Interviewer: The target is a nuclear receptor domain-containing protein from Clupeocephala.

Target sequence: MSGYIPSYLDRDELCVVCGDKATGYHYRCITCEGCKGFFRRTIQKNLNPTYACKYEGKCVIDKVTRNQCQECRFKKCIAVGMATDSVLFVCSYQL

Starting nanobody, numbered sequentially along the chain: EVQLQASGGGLVQPGGSLRLSCAASGITSIIFKMSWYRQAPGKQREVVATINILLTPKYQDSVEGRFTISRDMAKNTVYLQMNSLKPEDTAVYFCNADEVLRTDYDYWGQGTQVTVSS

Predicted structure:
């Protein structure tokens, strides 16, 4: 007995971070597995301090370039609204 | 428009301490990181300390162990506690806020002068 799949999870949905094929709703955003895993590792292992953009903080993040700058990839994850409870707690005081 | 006001500088003897503060106003998106920079006469501006969205600090090697960056999330204010000050710490200190929806790095305010001399 099959049920309906939410329209936001069809096979053509794109990751809001990099534009690769999305696999679902992860950390409050429609993302691919790559950006899901990247965000999880960054938060869980506190890796952000080890990231440093070698340019001007404006690196393009798409499915081809997303691994070229970890700081810009993480910044874009935050910009599109990816979050855990800890990120949401901190962000609720900024605005 | 975003504005950053740095304050708390002054004249201090070697070994002394100062606490800088920087209040941000006009913020319209999540602050990804806040940073302290300094510029000594005749030198390029350099990053001294940063604090990221999860409040994890990172320091320039020359100040680690002596300086402490912290952030009041509710007030969008960043602080720099400077201990064991040395003459080479003499500079104008500036703060910066990197918003997630801004791609340009911009410099705001006039900074605050820190002078370490006997």
């Amino acid at each position: 007995m099959s049920g309906y799949i939410p329209s936001y999870l069809d096979r053509d949905e794109l990751c809001v971070v990099c534009g690769d094929k999305a696999t679902g709703y992860h950390y409050r955003c429609i993302t691919c597995e790559g950006c899901k895993g990247f965000f999880r590792r960054t938060i869980q292992k506190n890796l952000n301090p080890t990231y440093a953009c070698k340019y001007e903080g404006k690196c393009v993040i798409d499915k081809v370039t997303r691994n070229q700058c970890q700081e810009c990839r993480f910044k874009k994850c935050i910009a599109v609204g990816m979050a855990t409870d800890s990120v949401l707690f901190v962000c609720s005081y900024q605005l | 428009e975003v504005q950053l006001q740095a304050s708390g500088g002054g004249l201090v003897q070697p070994g002394g301490s100062l606490r800088l503060s920087c209040a941000a106003s006009g913020i319209t998106s999540i602050i990804f990181k806040m940073s302290w920079y300094r510029q000594a006469p005749g030198k390029q501006r350099e990053v001294v300390a940063t604090i990221n969205i999860l409040l994890t600090p990172k320091y320039q090697d020359s100040v680690e162990g002596r300086f402490t960056i912290s952030r009041d999330m509710a007030k969008n204010t960043v602080y720099l506690q400077m201990n064991s000050l040395k003459p080479e710490d003499t500079a104008v200190y500036f703060c910066n806020a990197d918003e997630v929806l801004r791609t340009d790095y911009d410099y705001w305010g006039q900074g605050t002068q820190v002078t370490v001399s006997s």

Designer: All the structures and outcomes here come from computation, and none has been measured in an experiment.

Interviewer: The first mutant carries I53L and D104G in the binder. I53, in CDR2, packs against the target's I78 and C91, while D104, in CDR3, grazes the target's K58. What happens?

Designer: The predicted effect is positive, so this becomes the reference. L53 keeps only I78, and the backbone of G104 hydrogen-bonds to the target's K58. Glycine's flexibility may permit that bond, though neither substitution is tested alone.

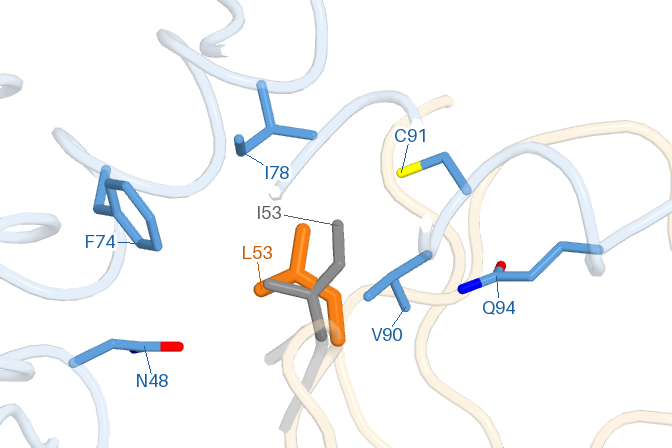
I53L near target I78 and C91, with the old side chain gray, the new one orange and target residues blue. In every panel, a dashed line is a polar contact in that particular model; a bond that most other predictions lack is treated as absent in the text.

Interviewer: Next come F32W, L53I and K58L. F32, in CDR1, lies against target E71, F74 and K75, L53 touches I78, and the binder's own K58 hydrogen-bonds to the backbone of target P49.

Designer: That ranks far lower. The model cannot place the binder reliably, so there are no new contacts to explain the loss.

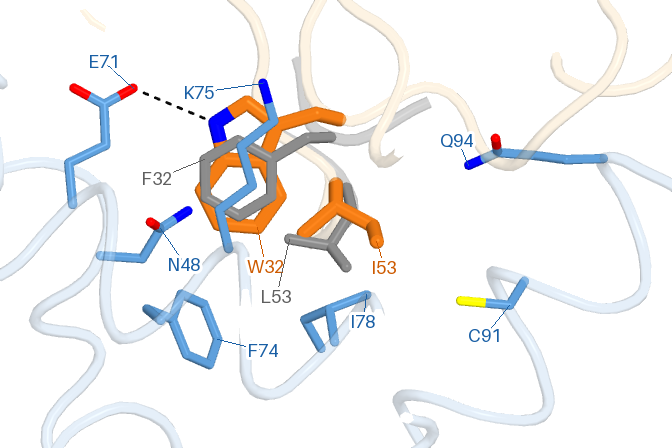
F32W and L53I with target E71, F74, K75 and I78.

Interviewer: What about F32Y with L55W? F32 has those same three partners, and L55, in CDR2, has no lasting contact.

Designer: The modelled interaction gets much weaker. Y32 keeps its packing and hydrogen-bonds to target N48, W55 reaches V90, and binder T56 meets N46, while G104 loses its bond. Those contacts don't account for so large a drop.

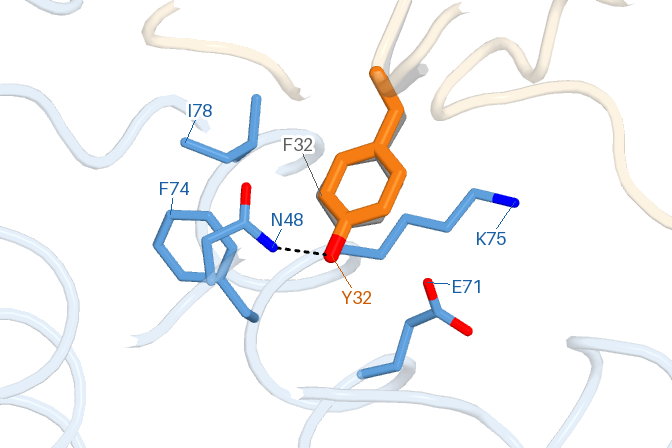
F32Y among target N48, E71, F74 and K75.

Interviewer: Now L53N, L54W and V100Y. On the target, L53 rests on I78, L54 on V87, and V100 on I78 and A79.

Designer: A large predicted loss, with no dependable binding arrangement. All three are aliphatic residues against nonpolar helix surface, which may suit neither a polar amide nor bulky rings.

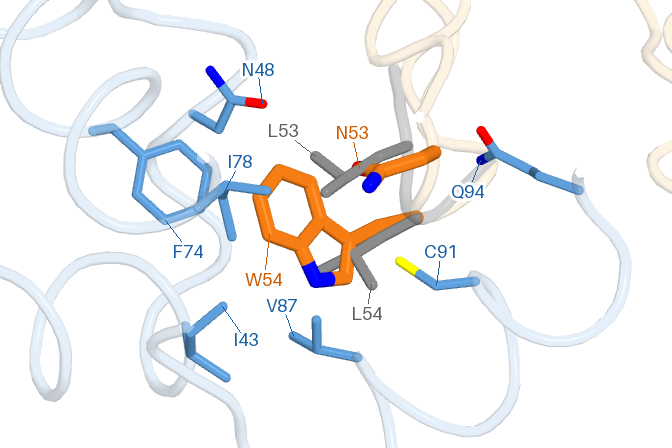
L54W and L53N overlaid on the earlier pose, near target I78 and V87.

Interviewer: The next mutant combines N52S, L53I, T56S and L101K. N52 hydrogen-bonds to target N48, L53 packs on I78, T56 on P49, and L101 skims A79.

Designer: It ranks higher, and all four carry forward in the new reference. S52 hydrogen-bonds to target E71. S56 forms backbone-to-backbone bonds with N48 and P49, bonds again to the N48 backbone and packs on T50. I53 only brushes F74, V90, C91 and Q94, and K101 still skims A79.

Interviewer: Does anything else shift?

Designer: Binder L54 gains a backbone bond to N48 and contact with F74, and K33 packs on E71, while binder K58 loses its bond to P49. Perhaps the small serines let CDR2 settle closer to the target's loop, but the credit is shared.

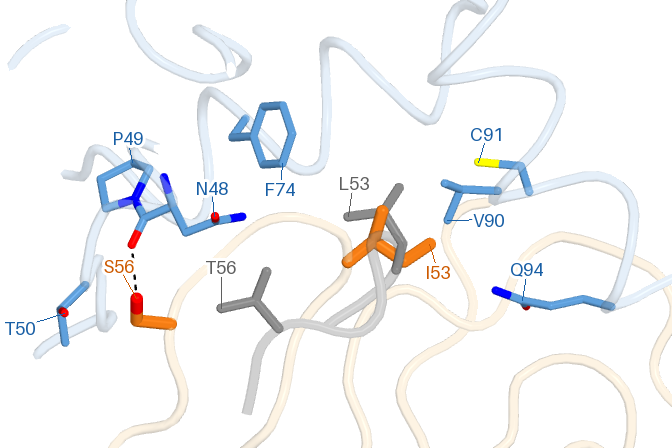
L53I and T56S with target N48, P49, T50 and F74.

Interviewer: Then S29I, F32W and L55W. S29 lightly touches target Q94 and L95, F32 still covers E71, F74 and K75, and L55 now nestles against P49, Y51 and F74.

Designer: This is predicted to destabilize the complex severely, and the binder's position becomes uncertain. Tryptophan may be too big for the space around L55, though that is only one possibility.

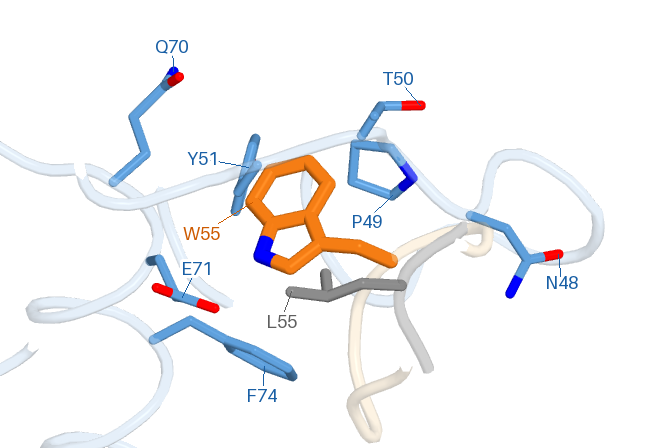
L55W superimposed on the earlier pose, beside target P49, Y51 and F74.

Interviewer: How do S52Y, D98P, V100M and G104D fare? S52 bonds to target E71, D98 packs and forms a salt bridge with K75, V100 touches I78 and A79, and G104 is just within reach of target K58.

Designer: The predicted effect is strongly negative, and no trustworthy pose emerges. Proline removes the charge that pairs with K75 and constrains the CDR3 backbone, which could both contribute.

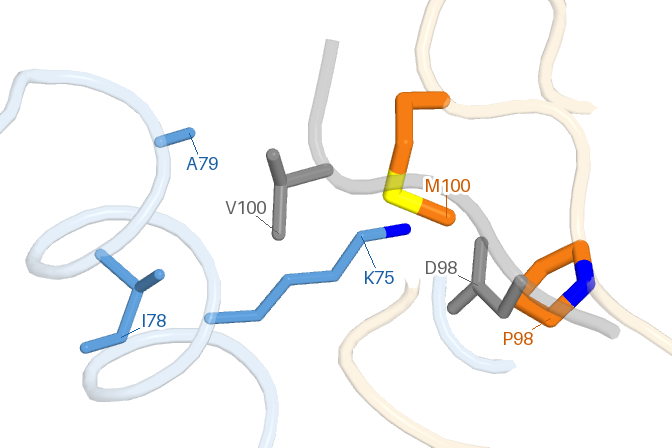
V100M and D98P on the earlier pose, with target K75, I78 and A79.

Interviewer: Take K33T, P57T and D98E. K33 packs and makes a salt bridge with target E71, P57 grazes T50, and D98 pairs with K75.

Designer: The mutant ranks far below the reference, with its placement unresolved. Threonine leaves E71 without a positive partner, and replacing proline may loosen CDR2. Glutamate keeps the charge but adds length.

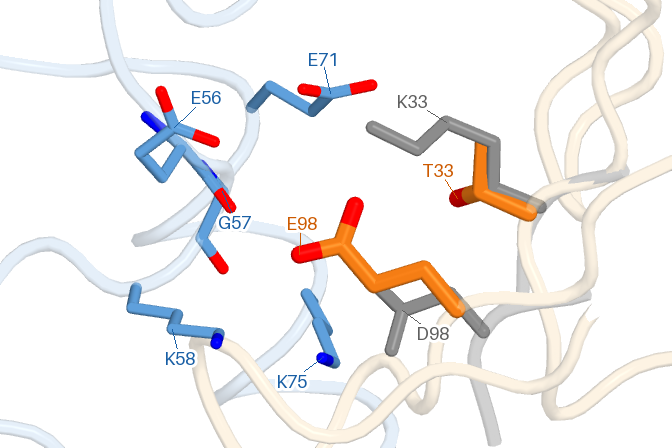
D98E and K33T laid over the earlier pose, near target E71 and K75.

Interviewer: And F32N with D98W? Both original residues contact target K75, and F32 also covers E71 and F74.

Designer: The predicted loss is large, and the model settles on no clear complex. A plausible reason is that this helix loses both an aromatic cover and a complementary charge.

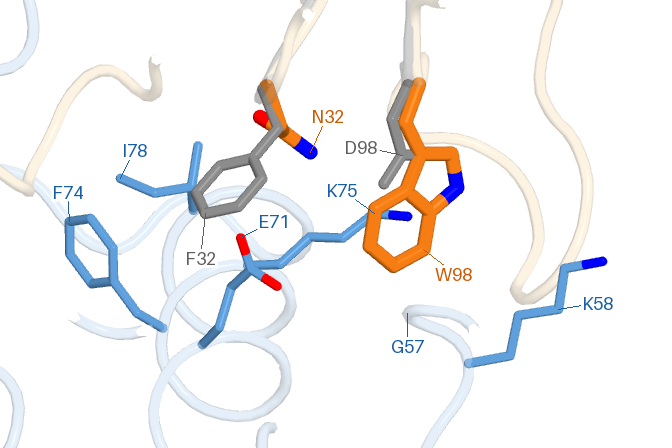
F32N and D98W set on the earlier pose, with target E71, F74 and K75.

Interviewer: Here are three in CDR1: I30Y, F32D and K33V. I30 packs against target I78 and C91, F32 against E71, F74 and K75, and K33 pairs with E71.

Designer: The modelled interaction weakens sharply, leaving no credible docking. Adding an acid beside E71 while removing the lysine probably turns attraction into repulsion.

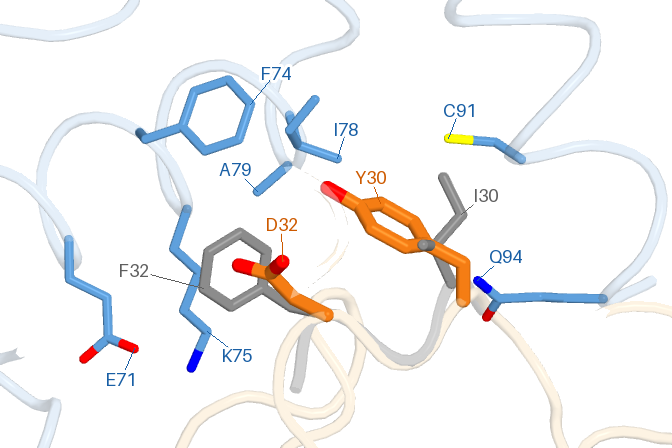
F32D and I30Y overlaid on the earlier pose, near target E71, F74, I78 and C91.

Interviewer: What of I27F, F32L and D98N? I27 brushes target Q94, F32 sits on its usual three residues, and D98 bridges to K75.

Designer: They are predicted to destabilize the complex greatly, and the pose is unreliable. Leucine is hydrophobic but lacks a flat ring, and asparagine has aspartate's shape without its charge, so greasiness and shape alone may not suffice.

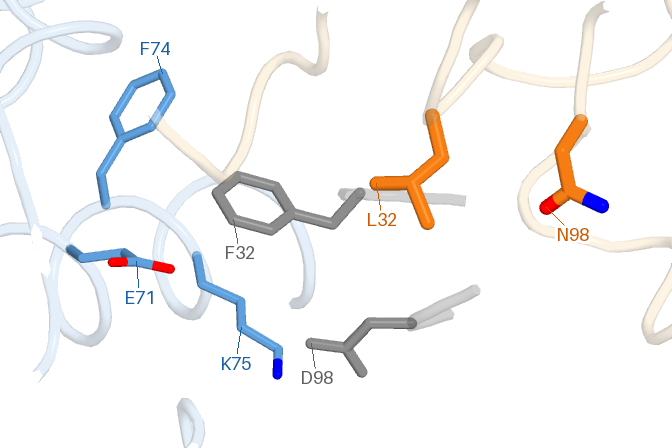
F32L and D98N with target E71, F74 and K75.

Interviewer: Next, I27Y, F32H and L55R. I27 is at the edge of target Q94, F32 meets E71, F74 and K75, and L55 meets P49, Y51 and F74.

Designer: This ranks much lower, again without a well-defined complex. Histidine is a smaller, more polar ring, and arginine brings charge to a nonpolar patch. Either might spoil the packing around F74.

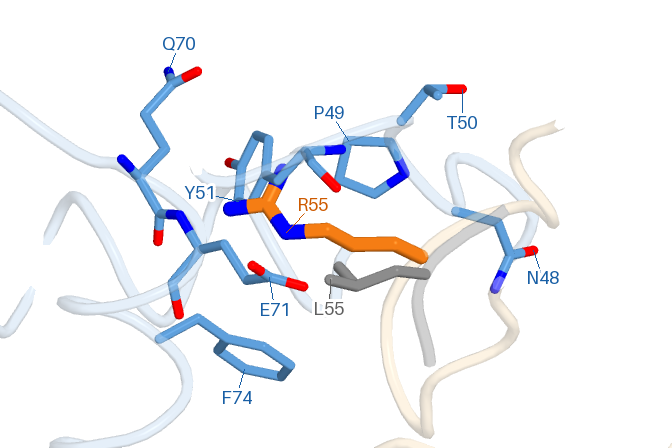
L55R placed on the earlier pose, by target P49, Y51 and F74.

Interviewer: Consider T28Y, I31H, K33Y and L55W. T28 has no consistent partner, I31's backbone bonds to target Q94, K33 pairs with E71, and L55 packs on P49, Y51 and F74.

Designer: The predicted effect is heavily negative, and the binder finds no definite seat. Losing the positive charge by E71 may matter. Every mutant with W55 has also dropped, though always alongside other substitutions.

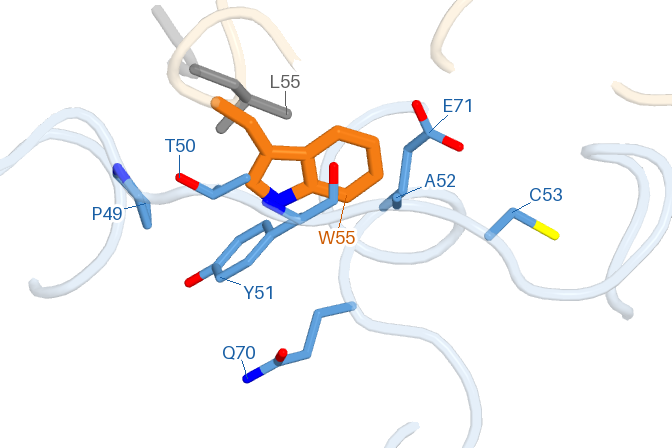
L55W superimposed on the earlier pose, with target P49, T50 and Y51.

Interviewer: What about K33R, S56T and P57N? K33 bridges to target E71, S56 bonds to N48 and P49 and packs on T50, and P57 just touches T50.

Designer: A large predicted loss. R33 keeps the salt bridge, but T56 packs on target N46 in place of the old bonds, and N57 makes no steady contact. L54 loses its bond to N48, and L55 leaves P49 and Y51. I infer that CDR2 slips off the loop, perhaps through threonine's extra methyl or the missing proline.

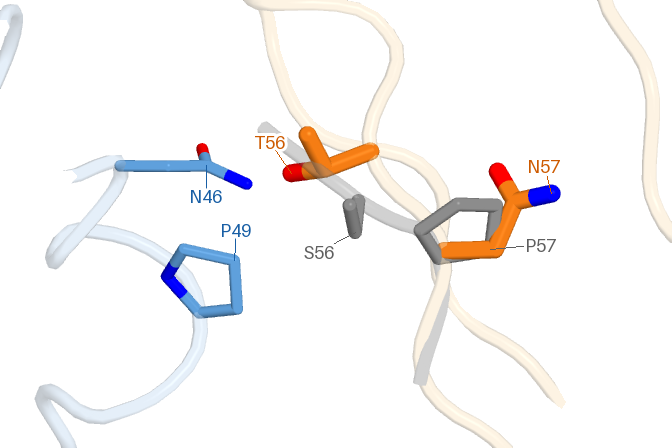
S56T and P57N near target N46 and P49, with the old binder laid onto the new pose.

Interviewer: Now I27L and F32Y. I27 has only its light touch on target Q94, and F32 its packing on E71, F74 and K75.

Designer: The modelled interaction becomes far weaker. L27 has no stable partner, and Y32 keeps the packing and again bonds to target N48. Binder S56 reaches N46 and T103 reaches target K58, but L54 loses N48 and F74, K33 loses its packing on E71, and D98 comes close to that like charge. The tyrosine hydroxyl may be competing for N48 and shifting the binder.

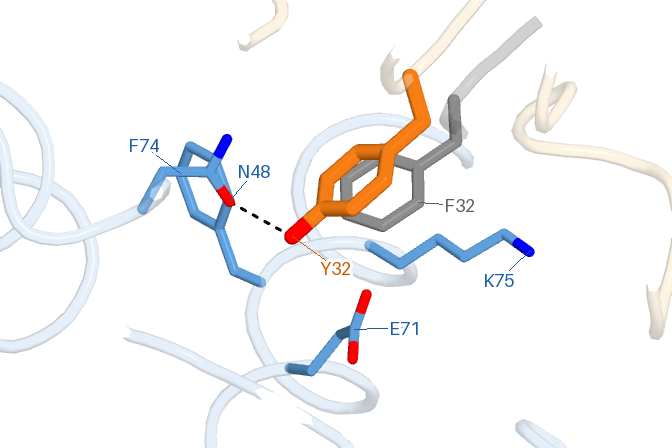
F32Y with target N48, E71, F74 and K75.

Interviewer: And K33Y with L54V? K33 pairs with target E71, while L54 bonds to N48 through its backbone and packs on F74 and V87.

Designer: That ranks far lower, with no convincing pose. Tyrosine cannot replace the charge, and valine may be too short to span F74 and V87.

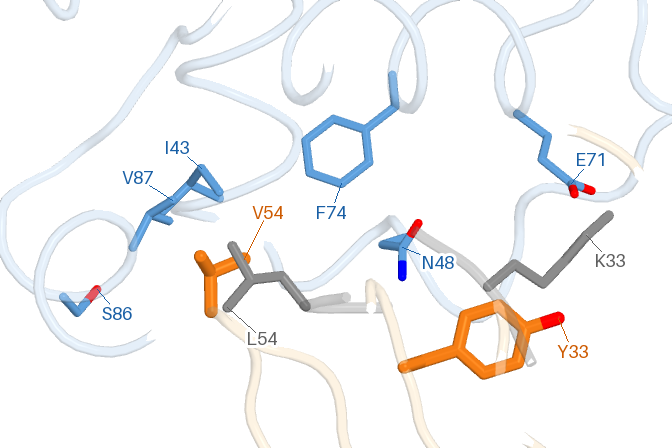
L54V and K33Y with target N48, E71, F74 and V87.

Interviewer: Then S56I, D98E, T103N and G104D. S56 holds the target's N48 to T50 stretch, D98 bridges to K75, T103 grazes K75, and G104 grazes target K58.

Designer: The predicted effect is very negative. E98 keeps the bridge, N103 bonds to K75, and D104 packs on target K58. But I56 merely packs on N46 and P49, and L54 trades N48 and F74 for I43. As with threonine, a branched residue at 56 seems to displace CDR2, and the added contacts apparently don't compensate.

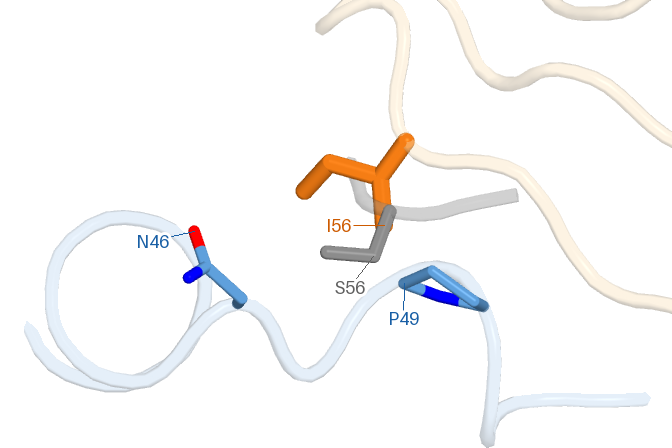
S56I beside target N46 and P49, with the old binder overlaid on the new pose.

Interviewer: What happens with F32W, S52R and K58L? F32 packs on target E71, F74 and K75, S52 bonds to E71, and binder K58 now lies on T50 and A52.

Designer: A predicted gain, and all three are kept. W32 and L58 retain their predecessors' partners. R52 forms a salt bridge with E71 and bonds to the backbone of Y51, while K33 lets go of E71 and D98 loses its packing on K75. Arginine seems to take over the lysine's role. F32W and K58L both appear in an earlier mutant that ranks far lower, so their value probably depends on R52 or the remodelled CDR2.

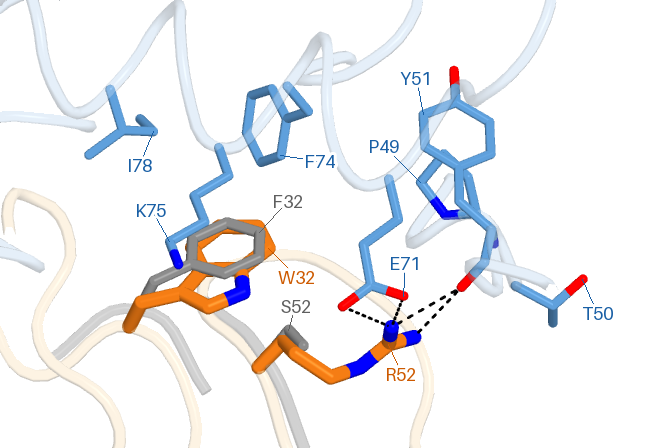
F32W and S52R with target Y51, E71, F74 and K75.

Interviewer: Which design is best overall?

Designer: That last mutant, which ranks far above the start and has a confidently predicted interface. Its net substitutions are F32W, N52R, T56S, K58L, L101K and D104G.

Final sequence: EVQLQASGGGLVQPGGSLRLSCAASGITSIIWKMSWYRQAPGKQREVVATIRILLSPLYQDSVEGRFTISRDMAKNTVYLQMNSLKPEDTAVYFCNADEVKRTGYDYWGQGTQVTVSS

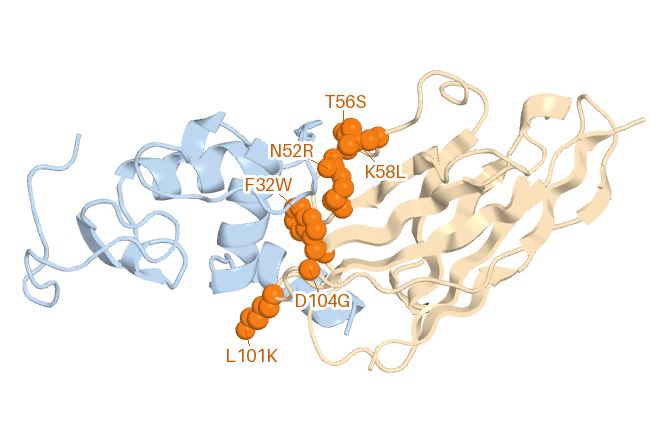
The whole final complex, with the target pale blue, the binder pale orange and side chains that differ from the start as orange spheres.

Interviewer: So what does this target want from a binder?

Designer: The predictions favor phenylalanine or, in a suitable setting, tryptophan at binder position 32, covering target E71, F74 and K75. They favor opposite charges on either side: R52 or K33 for E71, and D98 for K75. Along the target's N48 to A52 loop, they favor a small serine at 56 with backbone hydrogen bonds, and leucines at 54, 55 and 58. Aliphatic residues at 30, 53 and 100 suit the nonpolar surface around I78, A79 and C91.

Interviewer: And what should it avoid?

Designer: The predictions disfavor mutants with tyrosine, smaller or polar residues at 32, tryptophan at 54 or 55, branching at 56, or no charged partner for E71 or K75. Since substitutions always come in groups, these are patterns, and no single one is established as the cause.